# A minibinder against a Pyrobaculum CRISPR-associated protein

The starting design was a 67-residue minibinder set against a CRISPR-associated protein of the APE2256 family from Pyrobaculum, possibly a single domain of it. All structures were modelled, and all binding effects were predicted by scoring those models rather than measured.

Target sequence: MTYLLAAAGVSILRFVKVTGPAGRVDVSSCPRPWEVPELHMAAALGGVELELAASDTAEGVAAAKAVLLCAERLGVARPVGFFVVKRFRPGSLEGAADLLDKAVVRLLRRGGYVGLTSGAKPQVFYLLLAAWIAGAQPVYVDVGGGVHLLPRVEVRVDSLPRELLYAGDRPRGWVLELIRSGRLSSLP

Starting binder: MSFVERMRDFLAPYDDEDDPRLASAGDLEKLKAIAAAYGKEPDNDFFRQLSIATPAQRTAALEEVVR

In the binder's third helix, Asp45 and Arg48 formed salt bridges with target Arg24 and Glu72, while Gln49 hydrogen-bonded to the backbone of target Val25. Ile52, in the next loop, rested among target Lys65, Leu68, Leu69, Pro79 and Phe82. Gln57 and Ala60 of the fourth helix met the target's Pro21–Ala22 loop, and binder Leu22 lay against target Pro79 and Val80.

Each candidate carried substitutions in the binder and was compared with the reference, the best design up to that point.

## 1. Positions 48 and 49

The candidate with p.Arg48Tyr and p.Gln49Leu was far inferior by the score and had no reliable pose. Tyrosine could not reproduce the salt bridge to target Glu72, nor leucine a side-chain hydrogen bond to target Val25. Either loss may have mattered.

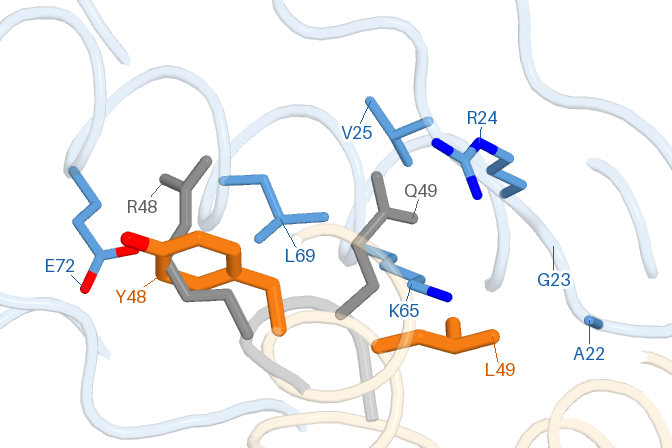
p.Arg48Tyr and p.Gln49Leu overlaid on the reference pose near target Val25 and Glu72, with old side chains gray, new ones orange and target residues blue. Only one of the repeated predictions is pictured each time, with dashes for its possible hydrogen bonds; the text counts only contacts that most of the models share.

## 2. Positions 22 and 57

Combining p.Leu22Met with p.Gln57Glu gave a far superior score. Met22 kept the packing on target Pro79 and Val80 and added a backbone hydrogen bond to Val80. Glu57 still touched target Ala22, and its new charge paired with target Lys65. Elsewhere, binder Pro20 bonded to the backbone of target Phe82, and binder Asp43 paired with target Arg24. Both substitutions were carried into the new reference.

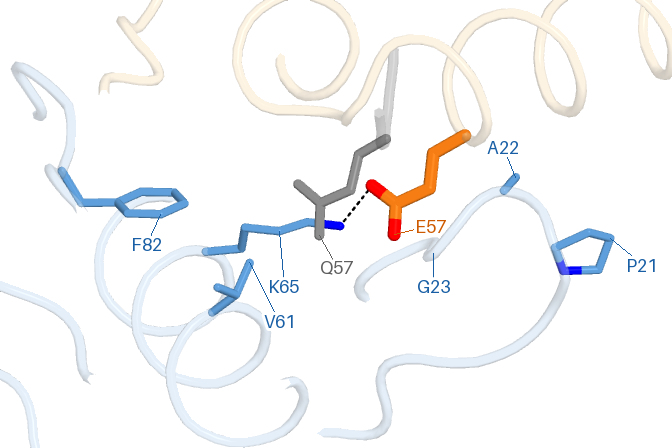
p.Gln57Glu beside target Ala22, Gly23 and Lys65.

## 3. Positions 56 and 57

With p.Ala56Asp and p.Glu57Gln, the design was markedly inferior by the score. Position 56 made no lasting contact in either form. Neutral Gln57 gave up the salt bridge to target Lys65, and the new bonds from binder Pro20 and Asp43 also vanished. A charge next door apparently could not stand in for Glu57.

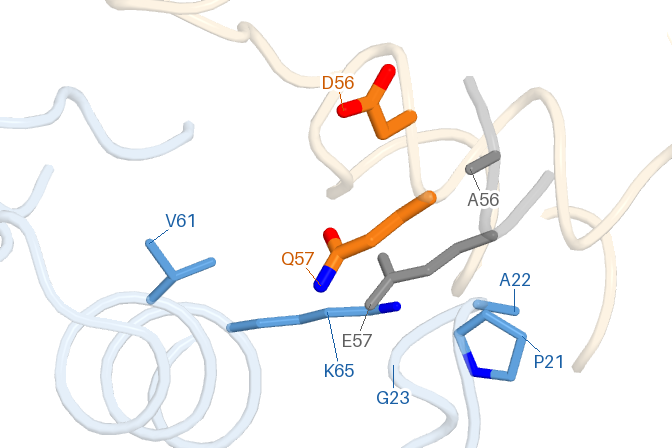
p.Glu57Gln and p.Ala56Asp near target Ala22 and Lys65.

## 4. Positions 49 and 57

The score rated p.Gln49Glu with p.Glu57Gln far inferior. Glu49 kept its hydrogen bond to target Val25 and paired with target Arg24, but binder Asp43 lost that same partner. The bridge to target Lys65 disappeared again, strengthening the inference that position 57 needed its charge.

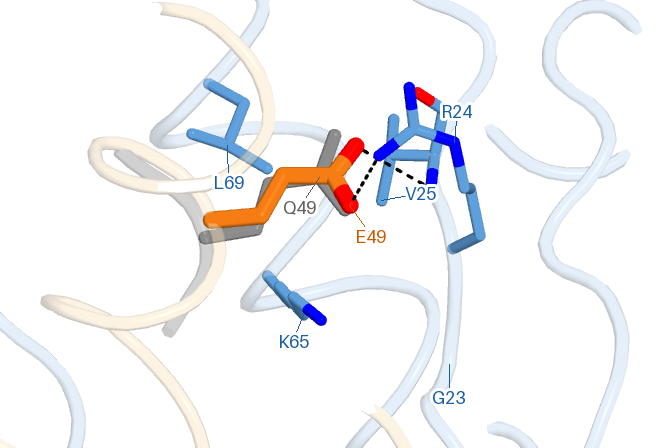
p.Gln49Glu beside target Arg24, Val25 and Leu69.

## 5. Positions 18 and 57

Introducing p.Asp18Tyr and p.Glu57Ile made the candidate far inferior, and its placement was uncertain. In the reference, Asp18 had bonded to the backbone of target Val84 and paired with target Lys86. The substitutions thus removed the carboxylates facing target Lys86 and Lys65 together.

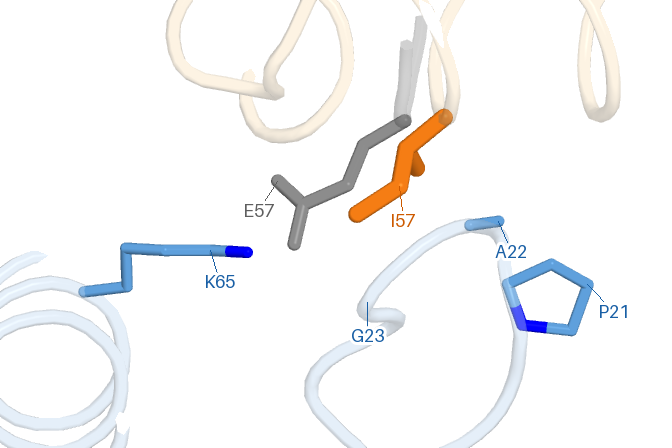
p.Glu57Ile superimposed on the reference pose near target Ala22 and Lys65.

## 6. Positions 17 and 21

The pair p.Glu17Gln and p.Arg21His proved greatly inferior by the score. Glu17 had only grazed the target, but Arg21, in the binder's strand, had paired with target Glu51 despite lying near the like-charged target Arg106. The shorter, largely neutral histidine only brushed them. Binder Asp18 also lost its backbone bond to target Val84, suggesting a loosened strand pairing.

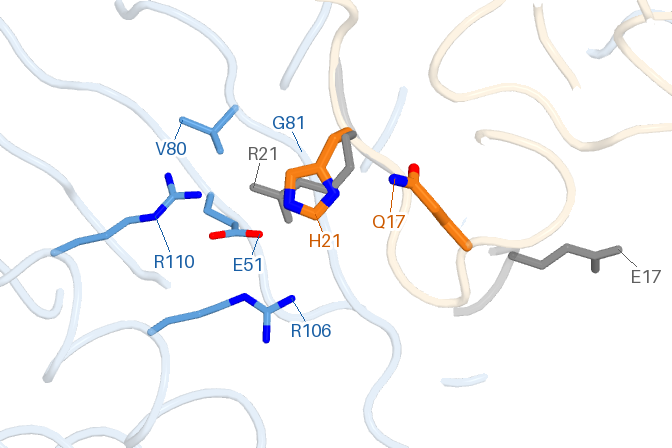
p.Arg21His and p.Glu17Gln, with target Glu51, Val80 and Arg106.

## 7. Positions 46 and 60

A far inferior score, with no dependable pose, followed p.Phe46Tyr and p.Ala60Asp. Phe46 had scarcely reached target Arg24, whereas Ala60 had sat against target Pro21 and Ala22. Pressing a carboxylate onto that nonpolar patch may have been costly, though the added hydroxyl could also have contributed.

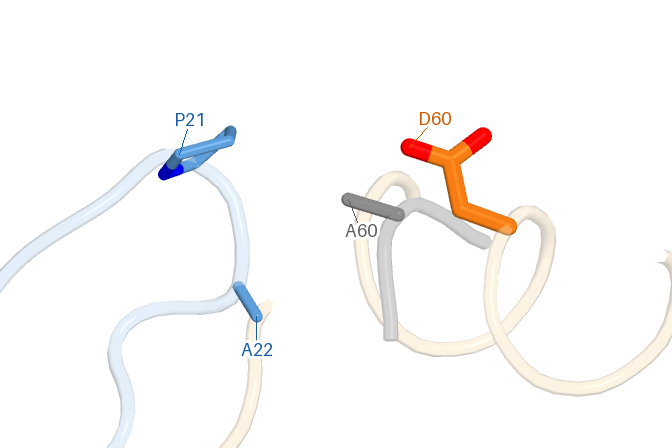
p.Ala60Asp placed on the reference pose beside target Pro21 and Ala22.

## 8. Positions 46 and 52

The candidate bearing p.Phe46Trp and p.Ile52Val was far inferior and could not be placed with confidence. Valine shortened a side chain that had packed on target Lys65 and Leu69, while tryptophan added bulk to the third helix. Their effects could not be separated.

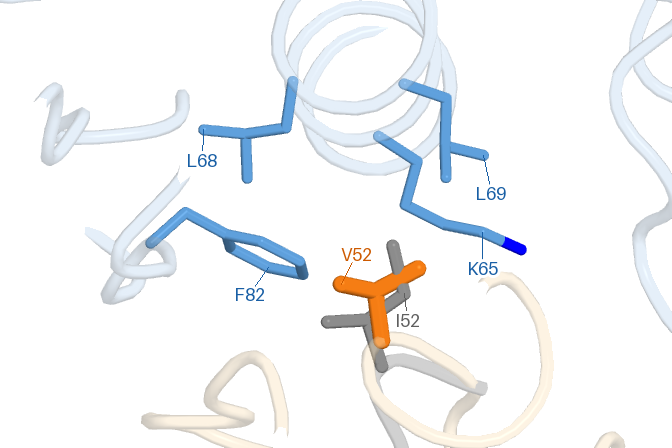
p.Ile52Val with target Lys65, Leu69 and Phe82.

## 9. Positions 20 and 53

Together, p.Pro20Tyr and p.Ala53Met were superior by the score. Tyr20 retained the backbone bond to target Phe82 and extended its packing to target Val84. Met53 reached target Ala22, where alanine had made no steady contact. Binder Asp18 also gained a salt bridge to target Lys102, and binder Phe46 settled on target Arg24. The added contacts plausibly explained the gain, and this candidate became the reference.

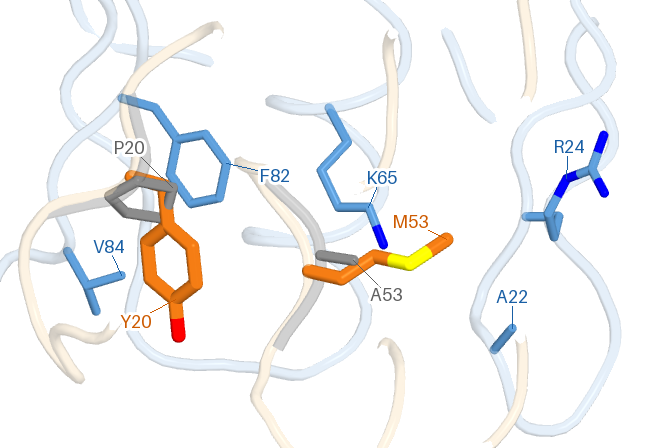
p.Pro20Tyr and p.Ala53Met near target Phe82, Val84 and Ala22.

## 10. Positions 17 and 21

By the score, p.Glu17Met with p.Arg21Ala was much inferior. Both positions made only glancing contacts before and after, so local contacts did not explain the result. Further off, binder Asp18 lost target Lys102, and binder Met53 and Ala60 lost contacts with the target's Pro21–Ala22 loop.

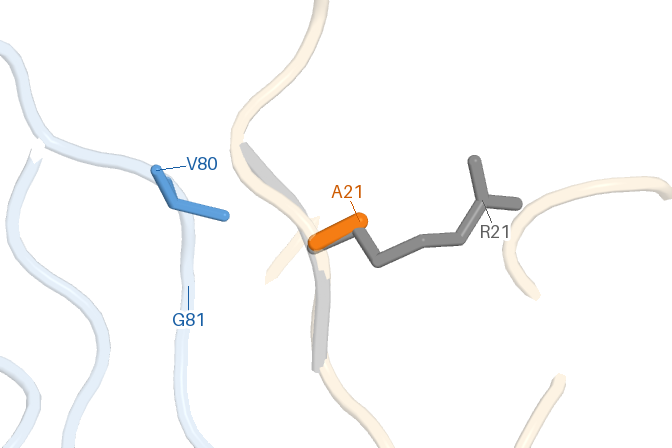
p.Arg21Ala beside target Val80 and Gly81.

## 11. Positions 19 and 48

The substitutions p.Asp19Val and p.Arg48Lys left the design far inferior, without a trustworthy pose. Asp19, in the strand, had paired with target Arg106 while lying near the like-charged target Glu51. Valine could form no such bridge. Lysine kept the charge facing target Glu72, but with a shorter reach.

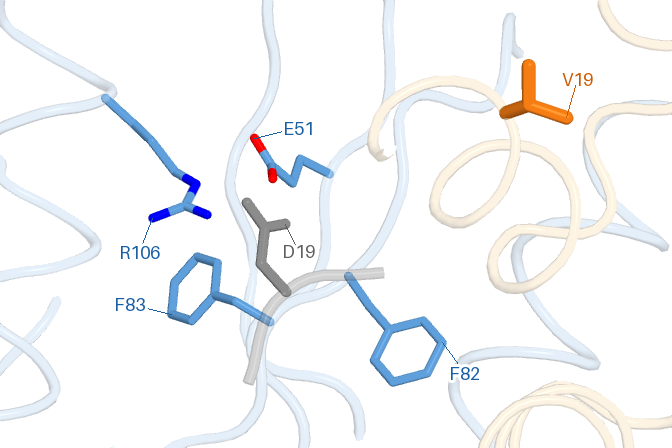
p.Asp19Val laid on the reference pose near target Glu51 and Arg106.

## 12. Positions 19 and 66

Pairing p.Asp19Val with p.Val66Ala gave a far inferior score and an unresolved pose. Val66, in the fourth helix, had made no persistent target contact. Suspicion therefore fell on the lost partner for target Arg106, although an effect on the binder's fold remained possible.

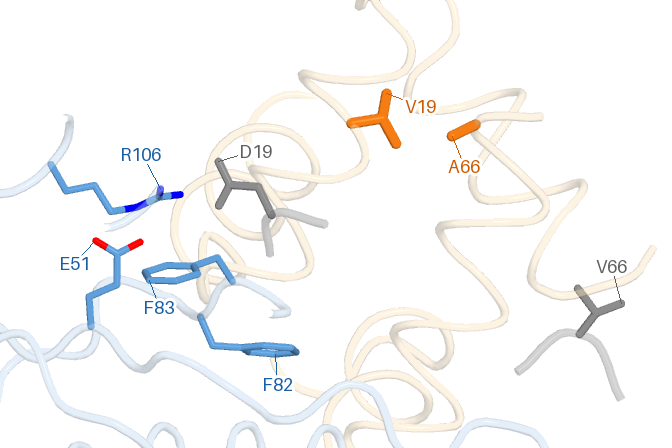
p.Asp19Val and p.Val66Ala overlaid on the reference pose, with target Phe83 and Arg106.

## 13. Positions 45 and 60

The candidate with p.Asp45Leu and p.Ala60Ile was about level by the score. Leu45 kept the contact with target Val27 and added target Leu69, while Ile60 covered target Pro21 and Ala22 as alanine had. Binder Glu64 gained a salt bridge to target Arg24. Larger nonpolar groups seemed tolerated here, but the reference stayed unchanged.

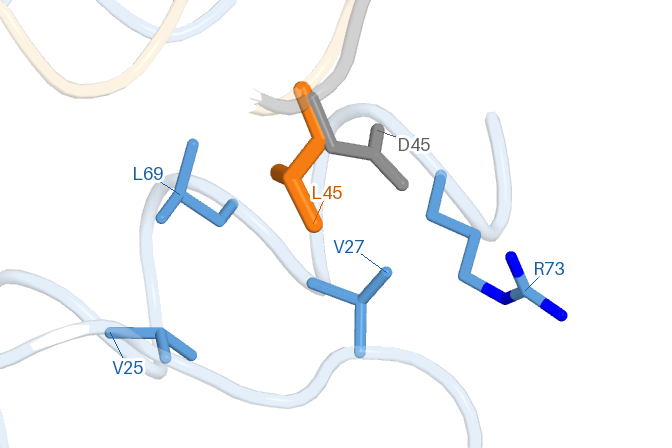
p.Asp45Leu near target Val27, Leu69 and Arg73.

## 14. Positions 37 and 52

The score was inferior for p.Ala37Glu with p.Ile52Leu. Position 37, in the second helix, made no steady target contact either way. Leu52 kept target Lys65 and Leu69 and even added target Phe82, so the contacts did not account for the decline.

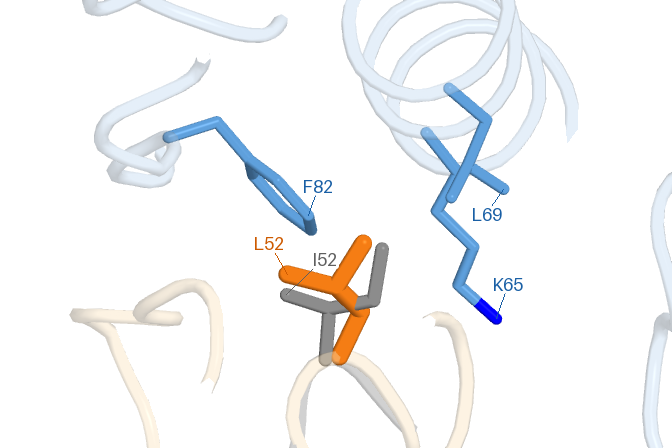
p.Ile52Leu against target Lys65, Leu69 and Phe82.

## 15. Positions 19 and 44

With p.Asp19Val and p.Asn44Asp, the candidate was far inferior and lacked a credible pose. Asn44, in the third helix, had no regular target partner. Val19 had now accompanied the same result alongside three different substitutions, making it the likely cause.

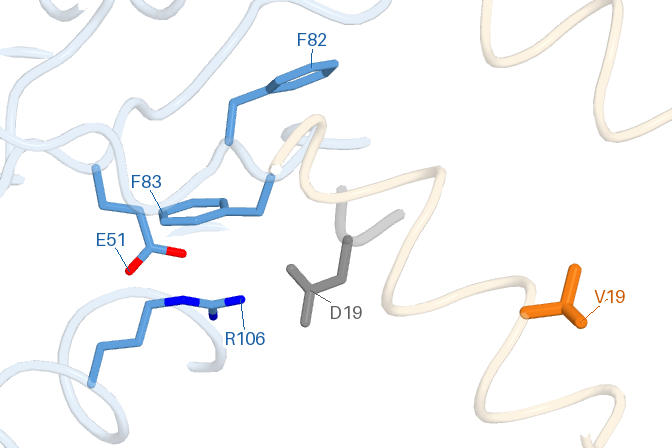
p.Asp19Val superimposed on the reference pose beside target Glu51 and Arg106.

## 16. Positions 19 and 20

The combination of p.Asp19Asn and p.Tyr20Leu was essentially equivalent by the score and was not retained. Asn19 replaced the salt bridge to target Arg106 with a hydrogen bond and removed the like-charge pairing with target Glu51. Leu20 kept the backbone bond and packing with target Phe82 but lost target Val84. Position 19 therefore seemed to need polarity more than charge.

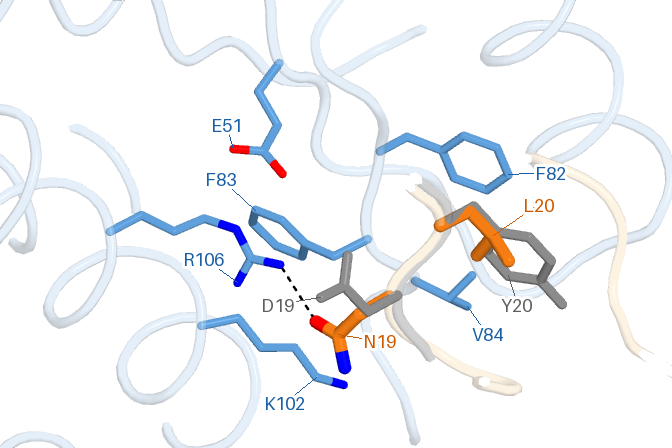
p.Tyr20Leu and p.Asp19Asn near target Phe82, Val84 and Arg106.

## 17. Positions 21 and 64

Adding p.Arg21Tyr and p.Glu64Phe made the design far inferior by the score. Both had been marginal contacts, yet Tyr21 now hydrogen-bonded to target Arg106 and Phe64 packed on target Pro21. Binder Met53 lost target Ala22, but the contacts offered no clear reason for so large a fall.

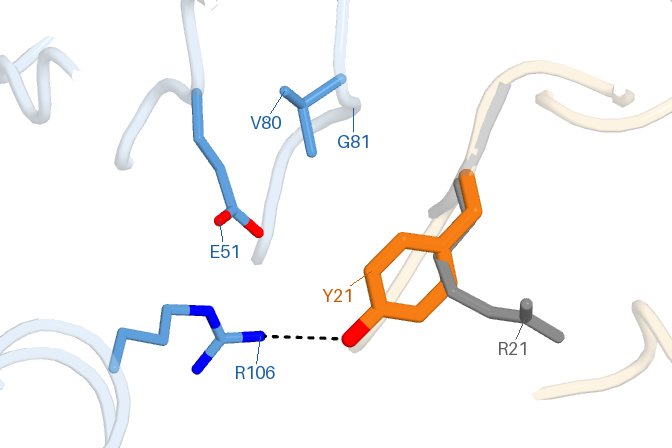
p.Arg21Tyr near target Glu51, Val80 and Arg106.

## 18. Positions 17 and 49

The candidate carrying p.Glu17Arg and p.Gln49His was inferior by the score. His49 preserved the hydrogen bond to target Val25 and added packing on target Arg24, while binder Asp45 lost target Val27. Arg17 brought a positive charge close to target Lys86, a plausible source of repulsion.

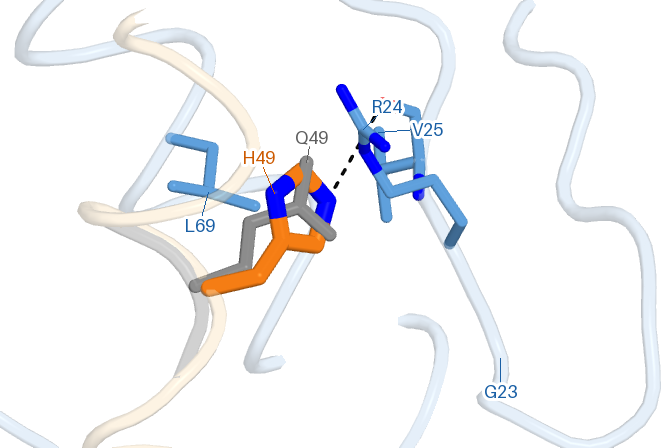
p.Gln49His beside target Arg24, Val25 and Leu69.

## What the target asked of a binder

The best design was candidate 9, which carried p.Pro20Tyr, p.Leu22Met, p.Ala53Met and p.Gln57Glu. It was far superior to the start by the score, and its interface was predicted with confidence.

Final binder: MSFVERMRDFLAPYDDEDDYRMASAGDLEKLKAIAAAYGKEPDNDFFRQLSIMTPAERTAALEEVVR

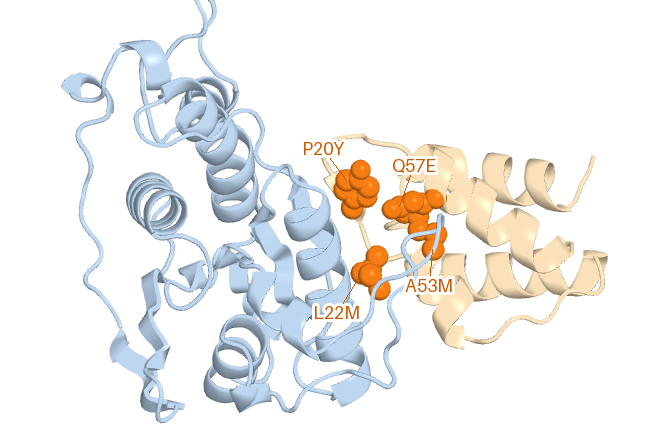
The final complex, with the target pale blue, the binder pale orange and the side chains that differ from the start as orange spheres.

The predictions favored a binder whose residues 18, 20 and 22 made backbone bonds to target Val84, Phe82 and Val80, with tyrosine or leucine at 20 and methionine at 22 supplying packing. They also favored complementary charges: Glu57 at target Lys65, Asp18 between target Lys86 and Lys102, and Arg48 at target Glu72. Position 19 suited a small polar partner for target Arg106, and Gln49 served the backbone of target Val25. Nonpolar side chains fitted at 52 against target Lys65 and Leu69, preferably isoleucine, and at 53 and 60 against the target's Pro21–Ala22 loop.

The predictions argued against valine at 19, an uncharged residue at 57 and, more tentatively, an acid at 60 or a positive charge near target Lys86. Every replacement of binder Arg21 or Phe46 also accompanied a large decline, despite their modest contacts in the later models. Because substitutions always came in pairs, these preferences remained inferences, firmest where an outcome recurred with different partners.